Side-chain replacements in a nanobody against a Paracoccus Hpt domain-containing protein

The target is an Hpt domain-containing protein from Paracoccus.

Target sequence: MTRISVLTVSEAARIDVQRLEQIIQELGEIAAGQIIGMALEQMALTLHRTVSAFQRGDPGMIVAHADKLSRLAWQMGMVTLTAVAIDVGACAERQDYTALAATVGRLERIGNHSLTELWDLRETP

Starting nanobody: QVQLQESGGGLVQAGGSLRLSCAASGSTSSIYGSGWYRQAPGKEREFVAAIFRSGITNYADSVKGRFTISRDNAKNTVYLQMNSLKPEDTAVYYCAVRTEESWLKIYWGQGTQVTVSS

Predicted structure:
């Protein structure tokens, strides 16, 4: 039985909020805020560089940027973005350009949504 | 503390353009990101666009390609250029900033009304 609906691209991006709360508990709000803010900025930059490397047809840089993005995303609890960034790197490494084009499209959508979600996080009352 | 003042809203015909401004004052050196949100009647406030200290931008899907966020650091002012406006863009637009010291807190402006008529 084929479950195509399970593989439908979703705009929902999962963030492990408990990971972010753990960072805040371990470091305090000020230090955690600085680290999360820097990570958010670095993920946004790295996402842009991954998409740009794809547009230039530079698979080595696609792999490098996707790898960095997946590591940043993992540290920030961005589960879906991590998985998609890993897929982009794998597609680029094996030179599967049809799959690469599809996964970069998904990376851009999931990446923008994940960055929006992290940007939009607020204090719980 | 950071204080924000929006301007540039108004009434415009569909297909038209508007440019919103957000002037920041107070402790602006710790702002790592500035952005825009909007809230239509009866709906929750939603993200529109952000610009980071590095100059990298991020947009909601519904506005990508039509809206452009930019910054003038000398004036501590962030702009939202809104082109090809649709009635669905009608909302109160809020300037928002995040600072390094209070990552979980968003500083909000008072909002400026944008009305796009058919």

Every structure and every effect on binding described here is predicted by computation, not measured.

The first variant makes two replacements in the nanobody's CDR3, R98M/W103K. R98 hydrogen-bonds to the backbone of target W119 and L121 and lies against that tryptophan, while W103 rests on target G33, I36, L118 and L121. The variant is predicted to bind worse, and it cannot be placed reliably on the target. Losing the arginine's hydrogen bonds or putting a charge on a nonpolar patch could each be responsible.

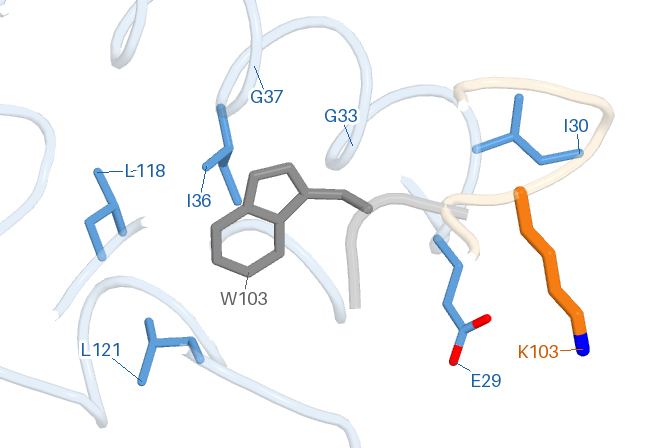
W103K, with the variant laid onto the earlier pose, shows the old side chain in gray, the new one in orange and target residues including G33, I36, L118 and L121 in blue. Each close-up shows one of several predicted models, with close polar atoms joined by dashes; a bond that most other predictions lack is treated as absent in the text.

The starting nanobody remains the parent sequence, on which the next variant is built. Y59V replaces a CDR2 tyrosine that has no lasting contact with the target. Predicted binding is about the same. Valine makes no consistent contact either, so the ring seems dispensable.

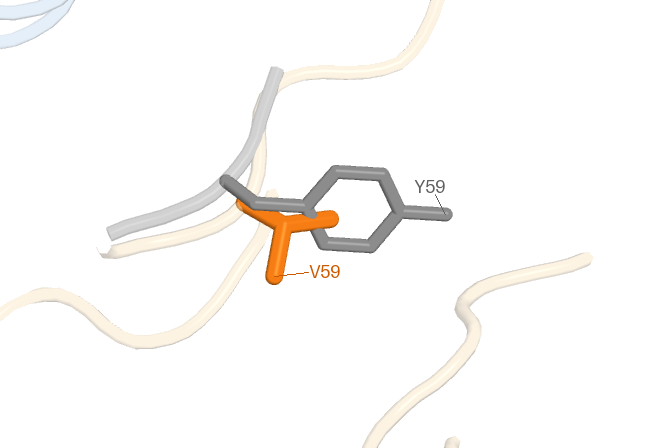
Y59V, with no target residue near enough to draw.

R98M is now tried alone, removing the arginine that bonds to the backbone of target W119 and L121. The result is a predicted loss, again without a dependable pose. Methionine is long and flexible but cannot donate side-chain hydrogen bonds, which suggests that the arginine's polar tip helps anchor the nanobody.

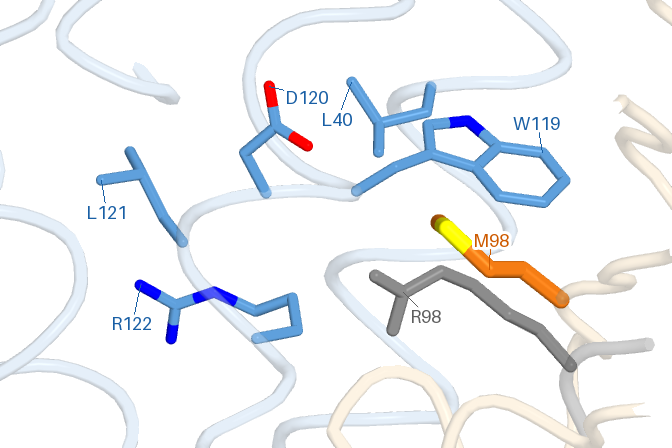
R98M beside target L40, W119, D120, L121 and R122.

G33L/S54R/R98Y alters all three CDRs. G33 only grazes target W119, S54 has no stable contact, and R98 holds the target backbone. This variant underperforms in silico, and its placement is uncertain. Losing R98 may be explanation enough, so little can be concluded about the other two replacements.

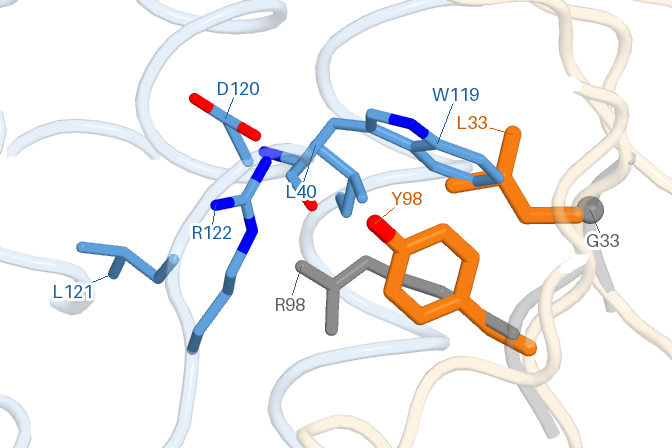
R98Y and G33L, with the variant laid onto the earlier pose, near target L40, W119 and L121.

In S54W/R98V/L104I, the same serine and arginine change along with L104, which touches target I24 and shares a backbone hydrogen bond with target E123. The combination is predicted to weaken binding. There is no trustworthy pose to inspect, but valine, like methionine and tyrosine, probably cannot reproduce the arginine's bonding.

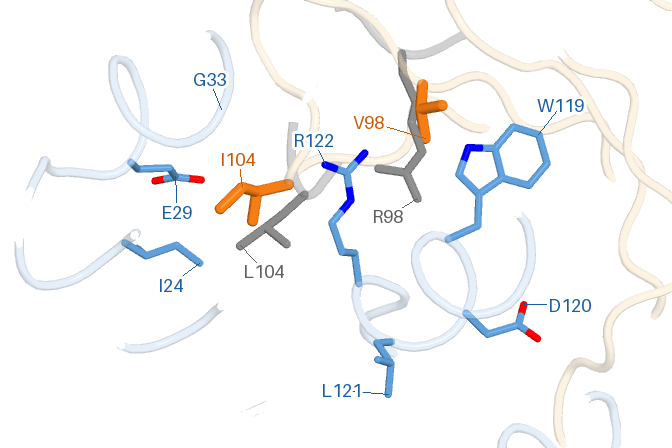
L104I and R98V, with target I24, E29, W119 and L121 among the residues drawn.

S102N replaces a CDR3 serine that makes no persistent contact. It is predicted to bind better and becomes the parent sequence. The asparagine only brushes target E29, and nanobody W103 loses its contact with target L118, so the contacts do not explain the gain.

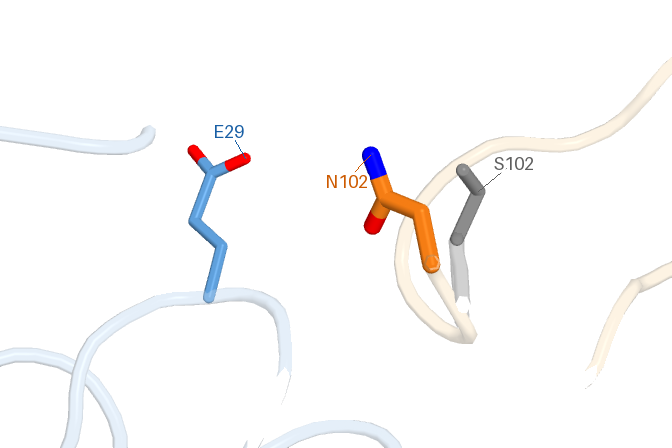
S102N next to target E29.

Next comes N58L in CDR2, where the asparagine hydrogen-bonds to target T116. The predicted gain is large, and L58 is carried forward. The leucine settles against target L115, while nanobody W103 picks up contact with target L121. This part of the target helix seems to suit a nonpolar partner. An exposed hydrogen bond competes with water and can be worth less than burying two leucines against each other.

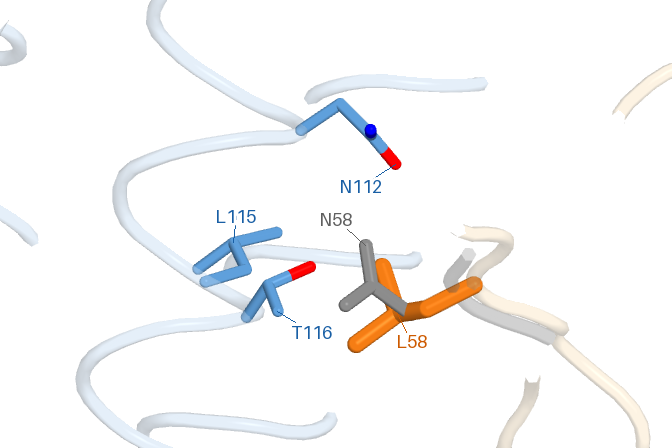
N58L alongside target N112, L115 and T116.

Y59S/E100Y changes Y59, whose backbone now hydrogen-bonds to target N112, and CDR3 residue E100, which skims target Q34. Predicted binding hardly moves, and the parent sequence stays. S59 keeps the backbone bond, which needs no particular side chain. Y100 lies across target Q34, G37 and M38, with hydrogen bonds to the target's Q34 backbone and to its E41. These added contacts bring no net benefit, perhaps because burying polar groups has its own cost.

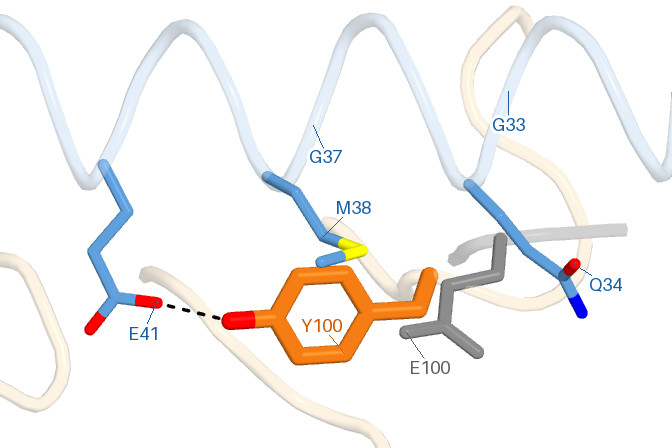
E100Y with target G33, Q34, G37, M38 and E41.

S54N/I56A lies within CDR2. In the current parent sequence S54 touches and hydrogen-bonds to target E41, and I56 contacts target A44, L45 and H48. The pair outperforms the parent sequence in silico, and both replacements are kept. N54 still bonds to target E41, including its backbone, and reaches target L45, while A56 retains target A44 and L45. Salt bridges also appear from nanobody R53 to target E41 and from nanobody K64 to target E108. A smaller residue at 56 may let the loop seat more snugly, though neither replacement is tested alone.

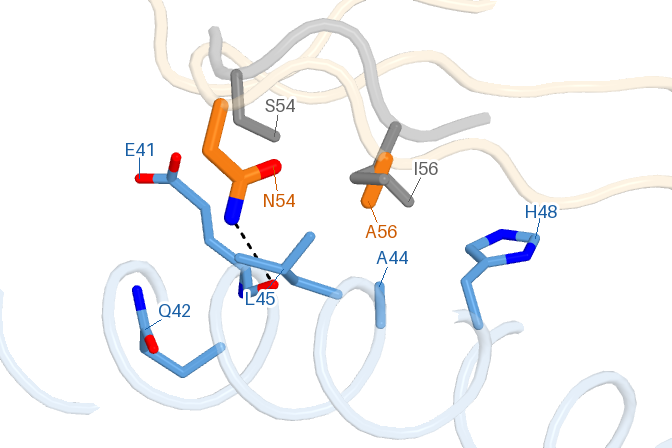
I56A and S54N facing target E41, Q42, A44, L45 and H48.

W103F shrinks the aromatic residue that sits on target G33, I36 and L121. The effect on predicted binding is neutral, and the replacement is not adopted. Phenylalanine covers the same residues, and nanobody L104 gains contact with target I24. A single ring appears sufficient for this patch.

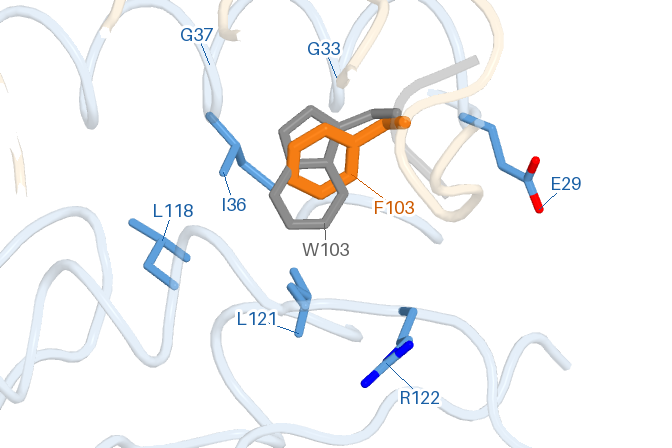
W103F among target residues including G33, I36, G37 and L121.

A56V/E100R enlarges the alanine lying on target A44 and L45 and reverses the charge of E100, which now rests against target Q34. This variant is predicted to bind worse. V56 keeps the alanine's partners, and R100 gains a backbone hydrogen bond with target Q34 and a salt bridge with target E41. However, nanobody N54 loses its backbone bond to target E41, and the salt bridge from nanobody K64 to target E108 disappears. Valine may shift CDR2, or arginine may compete for a glutamate that CDR2 already uses.

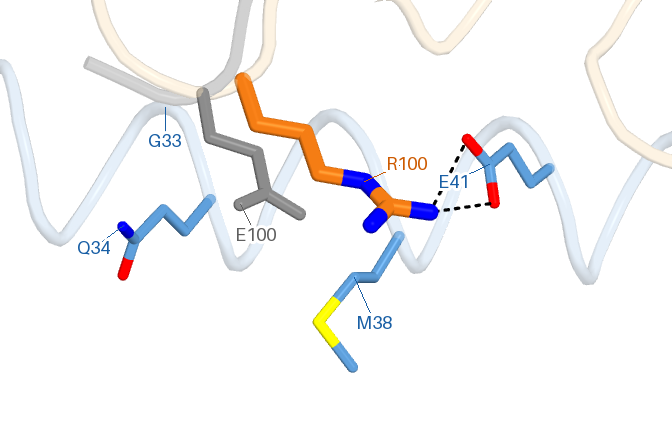
E100R near target G33, Q34, M38 and E41.

Y32L/E101I/W103F combines a CDR1 replacement with two in CDR3. Y32 touches target G37, E101 scarcely reaches target I30, and W103 covers target G33, I36 and L121. Together they are predicted to strengthen binding, and all three enter the parent sequence. L32 contacts target G37 and E41, I101 lightly meets target I30 and Q34, and F103 now lies on target G33, I36, G37 and L40. Nanobody N102 gains contact with target I30 as E100 eases away from target Q34. The glycines leave a flat stretch on the target helix, which these nonpolar residues may fit better as a set. W103F alone was neutral, so it is unlikely to be the whole reason.

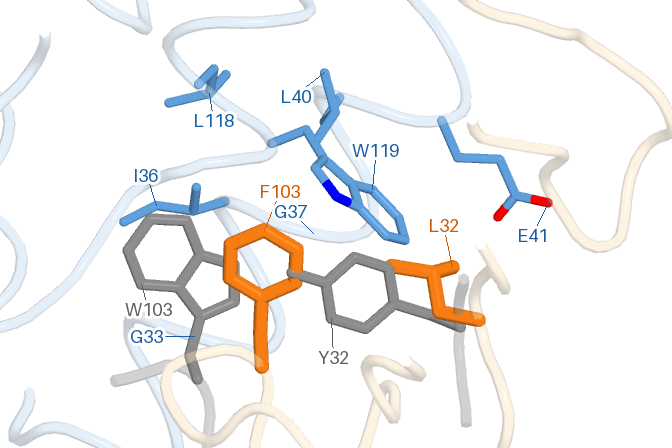
W103F and Y32L with target residues including G33, I36, G37, L40 and E41.

R53D/N102L replaces the arginine paired with target E41 and the asparagine resting on target I30. A predicted loss follows. D53 puts a negative charge close to the target glutamate, and L102 finds no regular partner. Turning attraction into repulsion is a likely cause, although the lost CDR3 contact may contribute.

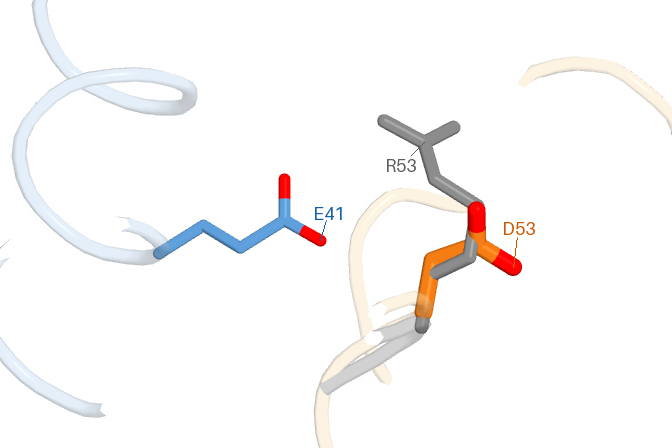
R53D opposite target E41.

E100D shortens a side chain that only just reaches target Q34. Binding is predicted to stay much the same, so E100 remains. Aspartate keeps both the charge and the faint contact, as might be expected at the rim of an interface.

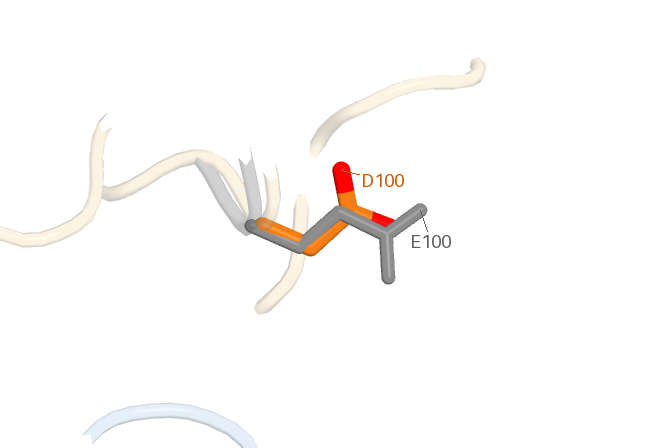
E100D, with no target residue within drawing range.

S34L/R98V/N102L changes CDR1 residue S34, which brushes target W119, together with R98 on the target's W119 and L121 backbone and N102 on target I30. It is predicted to bind far worse. The nanobody adopts a different pose, with V98 against target L27 and I35, L102 just reaching target Q75, and L34 without a stable partner. The shift fits an anchoring role for R98, though the two leucines may add to the disruption.

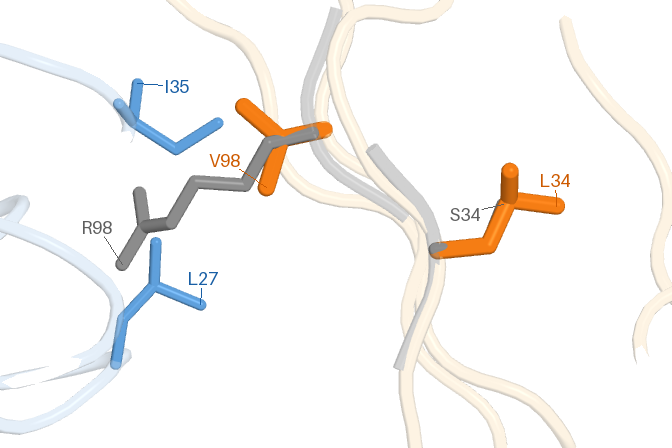
R98V and S34L, with the old binder laid onto the new pose, near target L27 and I35.

G35N adds a side chain to a CDR1 glycine that is in marginal contact with target W119. This single replacement brings a large predicted loss. N35 does press against the tryptophan, but nanobody Y37 loses its hydrogen bond to it, and nanobody N54 and N102 come away from target L45 and I30, respectively. Glycine probably leaves room for the target's bulky ring, and filling that space disturbs the wider interface.

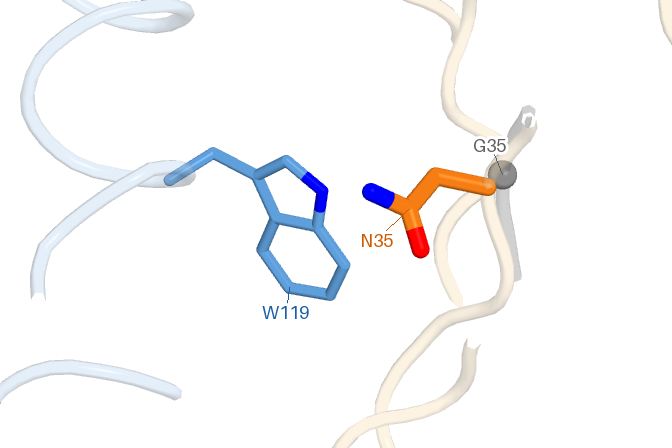
G35N beside target W119.

L32Y restores the original tyrosine where leucine contacts target G37 and E41. Predicted binding is essentially unchanged, and L32 stays. Y32 touches only target G37, and other contacts are traded: nanobody F103, for example, gains target I24 and loses target G37. Leucine therefore seems unnecessary for the gain from Y32L/E101I/W103F, which may come from E101I or its pairing with W103F.

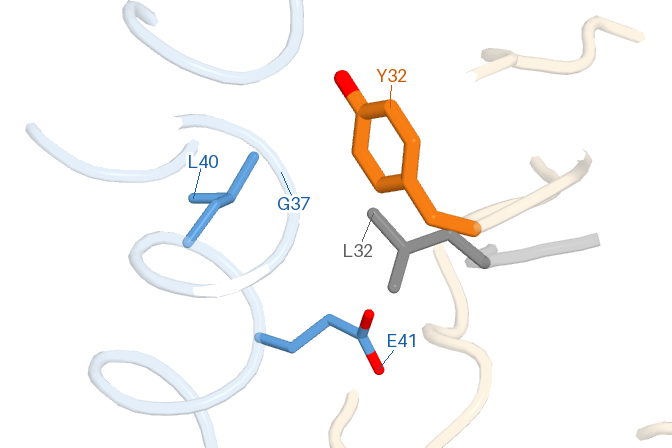
L32Y with target G37, L40 and E41.

The best design carries Y32L/S54N/I56A/N58L/E101I/S102N/W103F. It is predicted to bind far better than the starting nanobody, and its interface is modelled with confidence.

Final sequence: QVQLQESGGGLVQAGGSLRLSCAASGSTSSILGSGWYRQAPGKEREFVAAIFRNGATLYADSVKGRFTISRDNAKNTVYLQMNSLKPEDTAVYYCAVRTEINFLKIYWGQGTQVTVSS

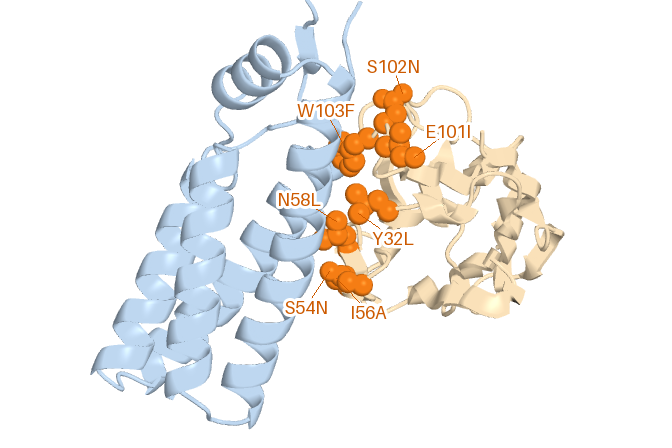
The whole final complex, with the target in pale blue, the nanobody in pale orange and the side chains that differ from the start as orange spheres.

The predictions favor a binder built around target W119. Nanobody F47, A50 and F52 give that ring nonpolar surroundings, Y37 hydrogen-bonds to it and to target D120, and glycine at 35 appears to leave it room. Arginine is preferred at nanobody position 98, where it bonds to the target backbone, and every variant lacking it underperforms in silico.

Along the target helices, the predictions favor leucine at nanobody position 58 against target L115, and an aromatic ring at 103 over target G33 and I36. In CDR2 they favor R53 and N54 as charged and polar partners for target E41, together with a small A56 against target A44 and L45. Asparagine is preferred to serine at nanobody position 102, for unclear reasons. Position 32 accepts leucine or tyrosine, 59 tolerates smaller residues, and extra contacts from 100 show no benefit in the combinations tried.

The changes to avoid, on these predictions, are removing nanobody R98, crowding target W119 from position 35 and, probably, placing a negative charge beside target E41.